# Mutations of a minibinder against a type I restriction-modification specificity protein

Target, a bacterial type I restriction-modification DNA specificity domain-containing protein: MSSPWEQRKLGDFASKKTSKNNSLAFSETFTNSAERGVVSQLDYFDHDVTNAESIGGYYVVEPDDFVYNPRISVTAPVGPINRNRLGRTGVMSPLYTVFETDESVDKCYLEHFFRTRIWHKFMFLEGNSGARSDRFSIGDETFFEMPIACPLFEEQRAIASYLESIDSLITLHQRKLKLLKY

Starting binder, a helical miniprotein of 71 residues: MSKFEKALEKVLENSGKDTDQVFDYVDELLYQDGNDEPTFDELTEIVKKAMKELGYSDSEVKQFFELVKKQ

Predicted starting complex, target first:
Amino acid sequence: MSSPWEQRKLGDFASKKTSKNNSLAFSETFTNSAERGVVSQLDYFDHDVTNAESIGGYYVVEPDDFVYNPRISVTAPVGPINRNRLGRTGVMSPLYTVFETDESVDKCYLEHFFRTRIWHKFMFLEGNSGARSDRFSIGDETFFEMPIACPLFEEQRAIASYLESIDSLITLHQRKLKLLKY
Amino acid sequence: MSKFEKALEKVLENSGKDTDQVFDYVDELLYQDGNDEPTFDELTEIVKKAMKELGYSDSEVKQFFELVKKQ
Repeated sequence: MSSPWEQRKLGDFASKKTSKNNSLAFSETFTNSAERGVVSQLDYFDHDVTNAESIGGYYVVEPDDFVYNPRISVTAPVGPINRNRLGRTGVMSPLYTVFETDESVDKCYLEHFFRTRIWHKFMFLEGNSGARSDRFSIGDETFFEMPIACPLFEEQRAIASYLESIDSLITLHQRKLKLLKY
Repeated sequence: MSKFEKALEKVLENSGKDTDQVFDYVDELLYQDGNDEPTFDELTEIVKKAMKELGYSDSEVKQFFELVKKQ
């Protein structure tokens, strides 16, 4: 018989990051794409949109930081949350909410949790589409009140490992389909 | 979904190009300009600028503009 899953607030293990690139130590700009996750602007747009003079006001995004983009799209009805998997530090416009997490929740588990629609219910109850209708609005304090289903840490790792295996099989299948069409 | 998203989806229906890419680019441009609440005309011009900088053809940009005007 399994124990019920503990519900923890996002803010119990995550903290908003507001460190700015004032020293200009970092020059690579990132975007959080609903479809591609956290990506370099050069890779996503084939050039850098952001001018070098303005990146001093951008947030520093370290490896494994999470990023909320409030832009609403068909695939992201409340805006996507993705993890910086690039293995390097870059900067993002303050349009995004950047947060780090402690070790009490598995980052891969949390990454997959945000690919589900489970957290969208909380967002719809506590936030709204705002004045632009294509940008979701929720206050920072409320955002970090979001309930996260947290099974035992070992269960989180098992779930994450299982889901990563499924993702790998889907990727291999997609590559096989490309080769057969060639 | 906004008029601009619907129009752009129609233009790109057969091209395989990504409408989210255009609007992620537009958000970066709006932030750089400090313009959180663009007018319809301002947004139209910014989407056209984004499409051109992302390598869309003049005919795609023209088709987008015509579709936006119909809505």

The binder met the site mainly through helix 2. Its Asp20 and Asp24 formed salt bridges with target Arg71, and its Asp27 with target Arg132. Binder Gln21, Tyr25 and Leu29, with Leu54 from helix 3, covered a patch made of target Tyr44, Phe45, His47 and Val49. Binder Glu28 hydrogen-bonded to target Thr31, Gln41 and Tyr96, while binder Tyr31 and Gln32 lay beside target Tyr58.

Every binding outcome, like every structure, came from prediction rather than measurement. Each mutant was built on the best design so far, called the baseline, and compared with it.

## Helix 2 and the region around target Arg71

F23M+D58E changed binder Phe23, which rested against target Arg71, and Asp58 in helix 4, which had no stable target contact. The pair was predicted to strengthen binding and became the baseline. Met23 kept the contact with target Arg71, and binder Glu5 gained a salt bridge to that arginine. A flexible methionine may have accommodated the arginine better than a rigid ring, although neither mutation was tested alone.

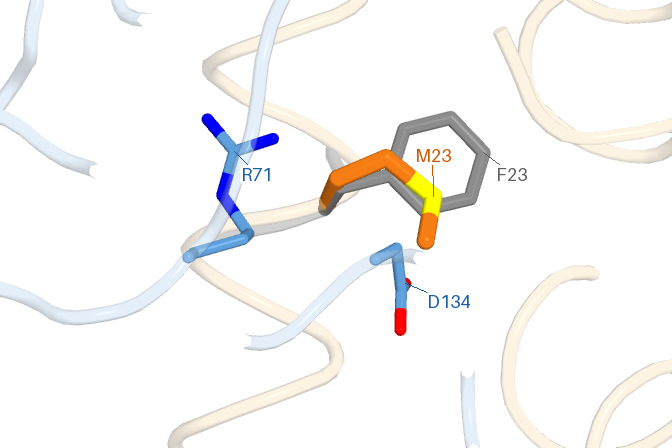
F23M beside target Arg71 and Asp134, with the old side chain in gray, the new one in orange and target residues in blue. Here and below, any dashes link polar atoms that lie close in one sampled model; a bond that most other predictions lack is treated as absent in the text.

D27F put an aromatic ring in place of binder Asp27, which in this baseline formed salt bridges with target Arg132 and Arg135. The mutant came out far behind in the prediction, and it could not be placed reliably on the target. Loss of the negative charge facing these arginines was the likely cause.

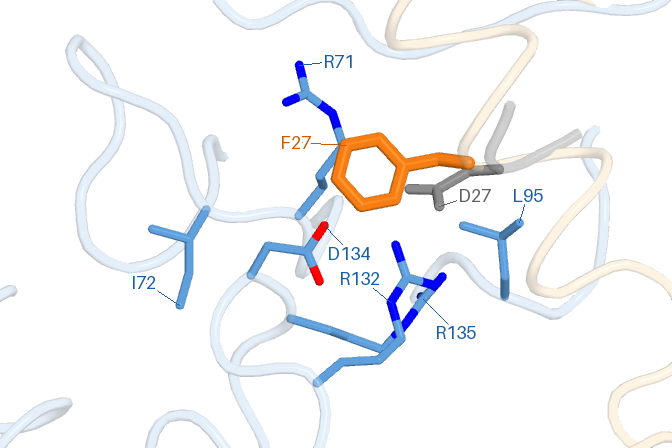
D27F superimposed on the baseline pose, with target residues including Arg71, Leu95, Arg132 and Arg135.

D24N+Y25I altered neighbors in helix 2. Binder Asp24 had paired with target Arg71, hydrogen-bonded to Tyr44 and touched Thr31 and Phe45; binder Tyr25 had lain across target Phe45, His47 and Val49, hydrogen-bonding to the histidine. The combination was predicted to be strongly deleterious. No dependable model of the complex emerged, and the lost charge, the lost ring or both could have been responsible.

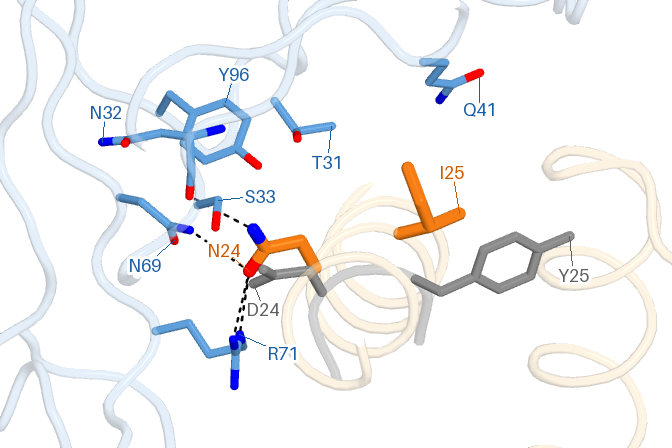
D24N+Y25I, with target residues including Thr31, Asn32, Arg71 and Tyr96.

D20H replaced binder Asp20, another salt-bridge partner of target Arg71. Predicted binding weakened greatly. His20 hydrogen-bonded to target Glu35 and Thr75 instead, and binder Asp27 picked up a salt bridge to target Arg71. These contacts apparently did not make up for the original charge pair.

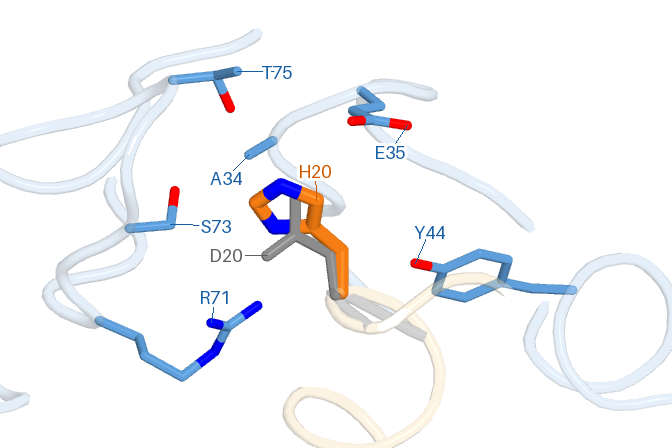
D20H, with target residues including Glu35, Arg71 and Thr75.

## The surface from target Phe45 to Tyr58

L54F enlarged binder Leu54, the helix 3 residue resting on target Phe45. This mutant fell far behind the baseline in the prediction. Phe54 only grazed target Phe45, binder Gln21 lost a backbone hydrogen bond to target Tyr44, and binder Tyr31 lost contact with target Tyr58. The bulkier ring probably fitted poorly and shifted helix 2.

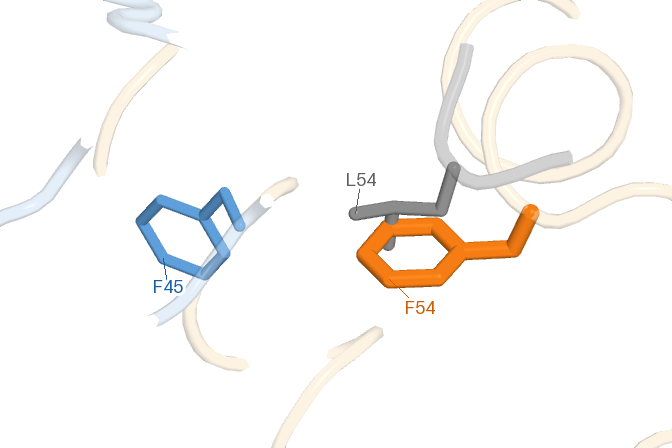
L54F beside target Phe45.

Q32L replaced binder Gln32, which in this baseline only brushed target Val49, Thr50, Asn51, Ser54 and Tyr58. The mutation was predicted to be beneficial and was carried forward. Leu32 settled against target Val49 and Thr50; elsewhere, binder Asp27 gained contact with target Arg71, and binder Tyr31 lost contact with target Ser93. The methyl groups of valine and threonine plausibly suited leucine better than a loosely held amide.

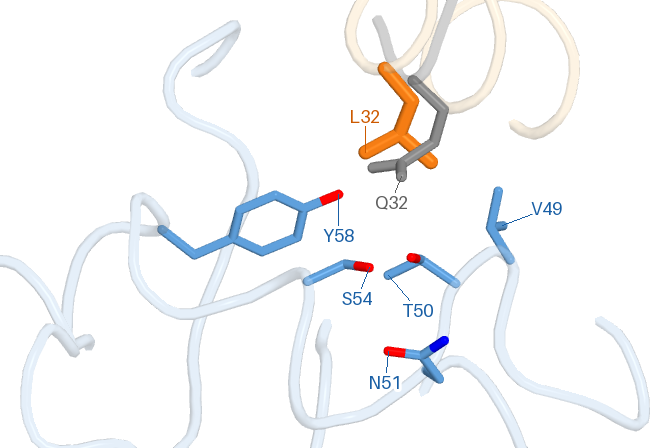
Q32L with target Val49, Thr50, Asn51, Ser54 and Tyr58.

## The region around target Arg132 and Arg135

D27F+E28N removed adjacent acids from the new baseline. Binder Asp27 had touched target Arg71 and paired with Arg132 and Arg135, while binder Glu28 had hydrogen-bonded to target Thr31 and Tyr96 and touched Val49. The mutant was predicted to bind much more weakly, and its position on the target was uncertain. Because D27F alone had been so costly earlier, the effect of E28N could not be judged.

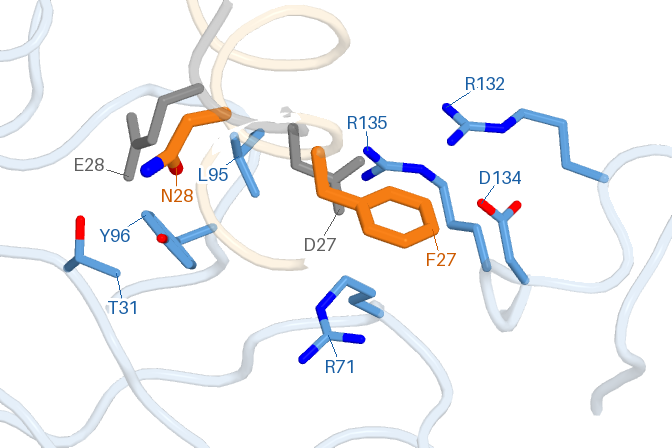
D27F+E28N overlaid on the baseline pose, with target residues including Thr31, Tyr96, Arg132 and Arg135.

D27F was then made alone on the Leu32 baseline, again removing the salt bridges to target Arg132 and Arg135. It was predicted to be strongly deleterious and gave no reliable binding arrangement. The packing gained at binder position 32 evidently could not offset the missing acid.

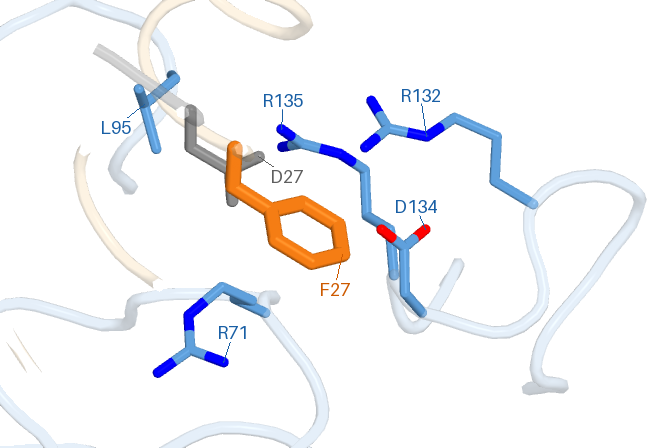
D27F overlaid on the baseline pose, with target Arg71, Leu95, Arg132, Asp134 and Arg135.

Y25I+D27L put aliphatic side chains in place of binder Tyr25, which covered target Phe45, His47 and Val49, and binder Asp27, which faced the target arginines. The prediction put this mutant far behind, without a trustworthy model of its contacts. Leucine, like phenylalanine, cannot form a salt bridge, but the loss could not be apportioned between the mutations.

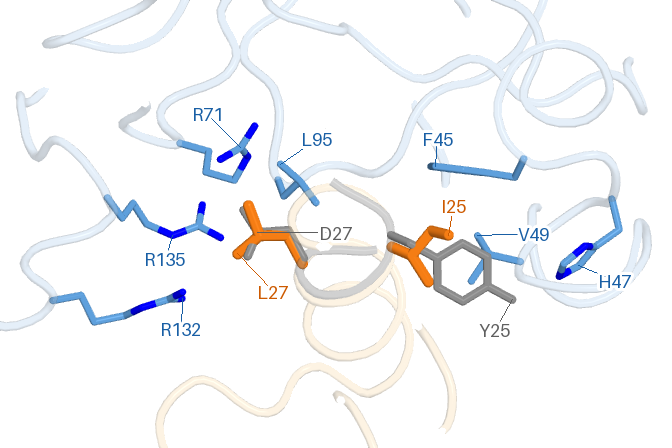
Y25I+D27L superimposed on the baseline pose, with target residues including Phe45, His47, Arg132 and Arg135.

D36K reversed the charge of binder Asp36, a loop residue in marginal contact with target Arg132. It was predicted to weaken binding. Lys36 made no persistent target contact. Since charges act at a distance, an acid may have suited this basic region better even without a salt bridge.

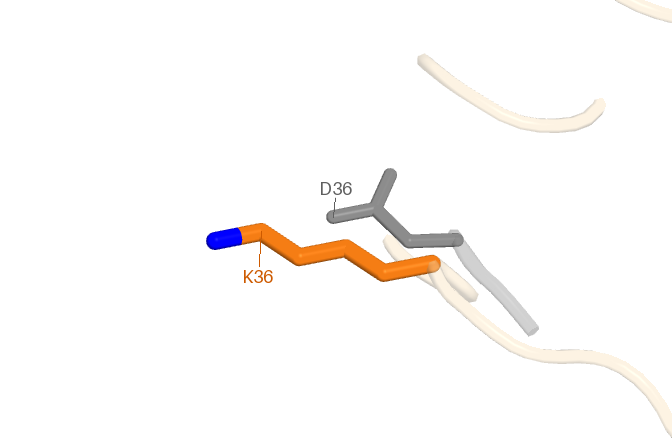
D36K, with no target residue near enough to be drawn.

## The center and flanks of helix 2

D24N, now alone, neutralized binder Asp24, which paired with target Arg71 and contacted Thr31, Tyr44 and Phe45. The mutant came out behind in the prediction. Asn24 hydrogen-bonded to target Thr31, Arg71 and the backbone of Asn32, but the salt bridge was gone, and binder Glu28 lost its hydrogen bonds to target Thr31 and Tyr96. New contacts from binder Glu5 and Asp20 apparently did not compensate. The larger predicted loss with D24N+Y25I suggested that binder Tyr25 also mattered, although the baselines differed.

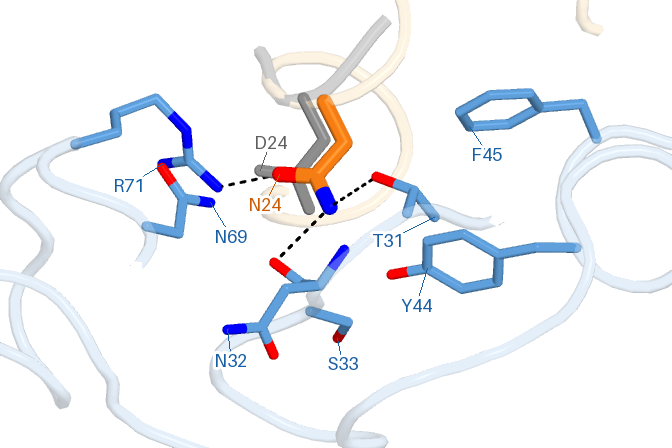
D24N, with target residues including Thr31, Asn32, Tyr44, Phe45 and Arg71.

L30D introduced an acid at binder Leu30, which lay at the edge of contact with target Arg132. The mutation was predicted to be deleterious. Asp30 did form salt bridges with target Arg132 and Arg135, so the contacts did not explain the result. Repulsion from binder Asp27 or the low helix propensity of aspartate may have outweighed them.

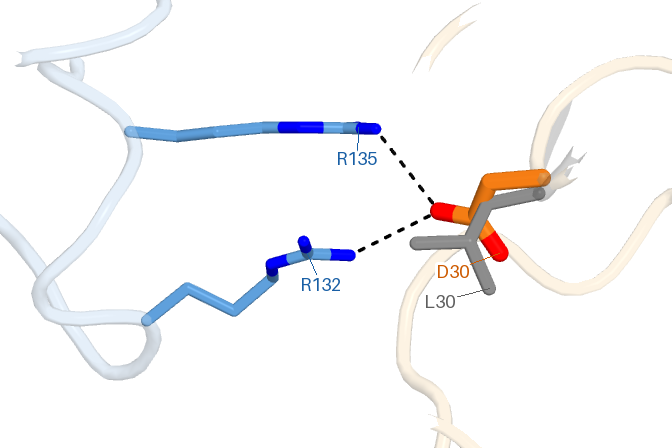
L30D with target Arg132 and Arg135.

L32M+E53D changed binder Leu32, which sat against target Val49 and Thr50, and shortened binder Glu53 in helix 3, which skimmed target His47. Together they were predicted to weaken binding. Met32 retained only target Thr50, and Asp53 lay against target His47. Binder Glu28 and Tyr31 gained contacts, whereas Gln21, Asp24 and Asp27 lost some. Helix 2 may have been seated less well, through either mutation.

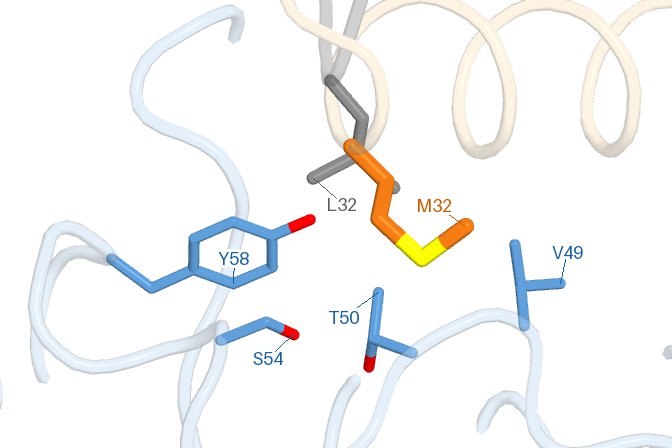
L32M with target Val49, Thr50, Ser54 and Tyr58.

## The supporting helices

L43Y+E53N altered helix 3, where binder Leu43 had no stable target contact and binder Glu53 just reached target His47. This mutant came out ahead in the prediction and became the baseline. Tyr43 hydrogen-bonded to target Asp134, while Asn53 remained marginal to target His47. The longer reach and hydroxyl group of tyrosine offered a plausible explanation, but the mutations were not separated.

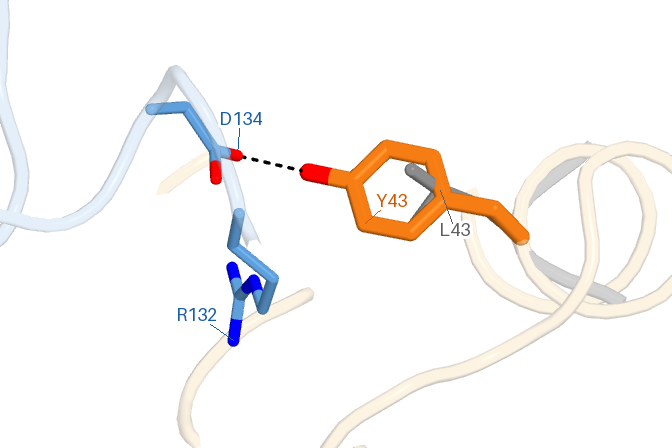
L43Y with target Arg132 and Asp134.

E9D shortened binder Glu9, a helix 1 residue without lasting target contact. It was predicted to strengthen binding and was retained. Asp9 likewise made no lasting contact, and binder Gln21 lost a backbone hydrogen bond to target Tyr44, which left the gain unexplained.

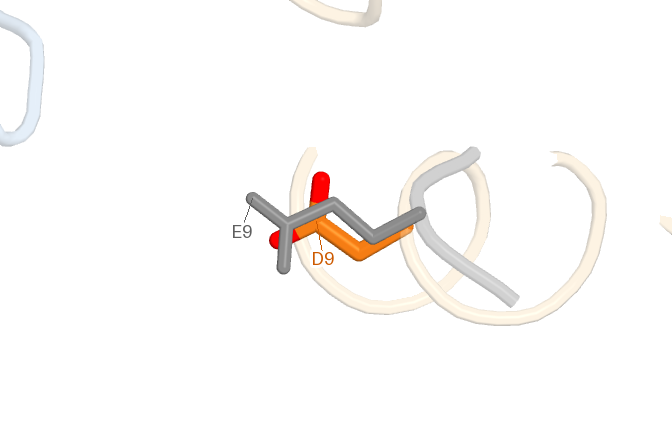
E9D, with no target residue close enough to show.

## Helix 2 opposite the target arginines

D27F was made on the baseline that now included Asp9, Tyr43 and Asn53. Binder Asp27 still touched target Arg71 and paired with Arg132 and Arg135. The mutant came out behind in the prediction, though less severely than on earlier baselines. This time Phe27 could be placed, against target Pro70, Arg71, Leu95, Tyr96 and Arg135. The intervening mutations may have helped hold the binder in position, but nonpolar packing still seemed a poor substitute for the salt bridges.

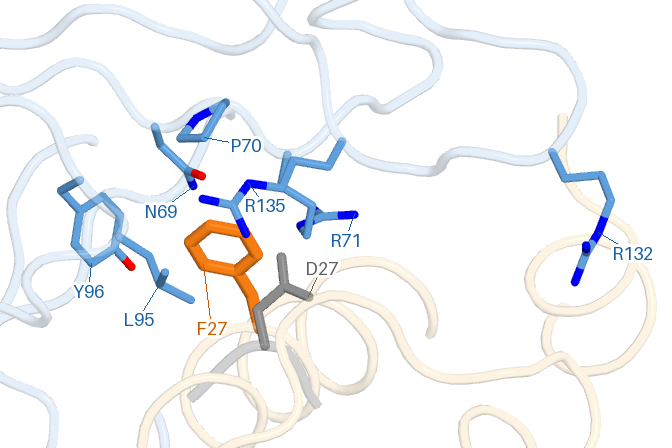
D27F, with target residues including Pro70, Arg71, Leu95, Tyr96, Arg132 and Arg135.

## The whole interface

The best design carried E9D+F23M+Q32L+L43Y+E53N+D58E. It came out far ahead of the starting binder in the prediction, and its interface was modeled with confidence.

Final binder: MSKFEKALDKVLENSGKDTDQVMDYVDELLYLDGNDEPTFDEYTEIVKKAMKNLGYSESEVKQFFELVKKQ

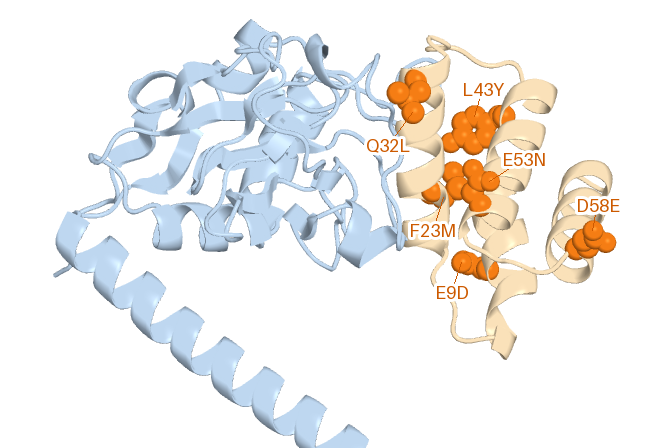
The final complex, with the target in pale blue, the binder in pale orange and side chains that differ from the start as orange spheres.

The predictions favored an acidic face on binder helix 2, with aspartates at positions 20 and 24 for target Arg71 and at position 27 for target Arg132 and Arg135. Every replacement tried at these positions weakened predicted binding. Binder Glu28 added hydrogen bonds to target Thr31, Gln41 and Tyr96, and binder Tyr25 covered target Phe45, His47 and Val49, although neither was mutated alone. Binder Gln21, Leu29 and Tyr31 also supplied packing but were never varied.

Around this core, the predictions preferred leucine at binder position 54, against target Phe45, and at binder position 32, which ended against target Thr50 and Tyr58. Binder Met23 beside target Arg71 and binder Tyr43, finally hydrogen-bonded to target Arg132 and Asp134, were each favored as part of a pair of mutations. The predictions argued against neutralizing the central aspartates, enlarging binder position 54 to phenylalanine, placing lysine at position 36, or adding a further aspartate at position 30.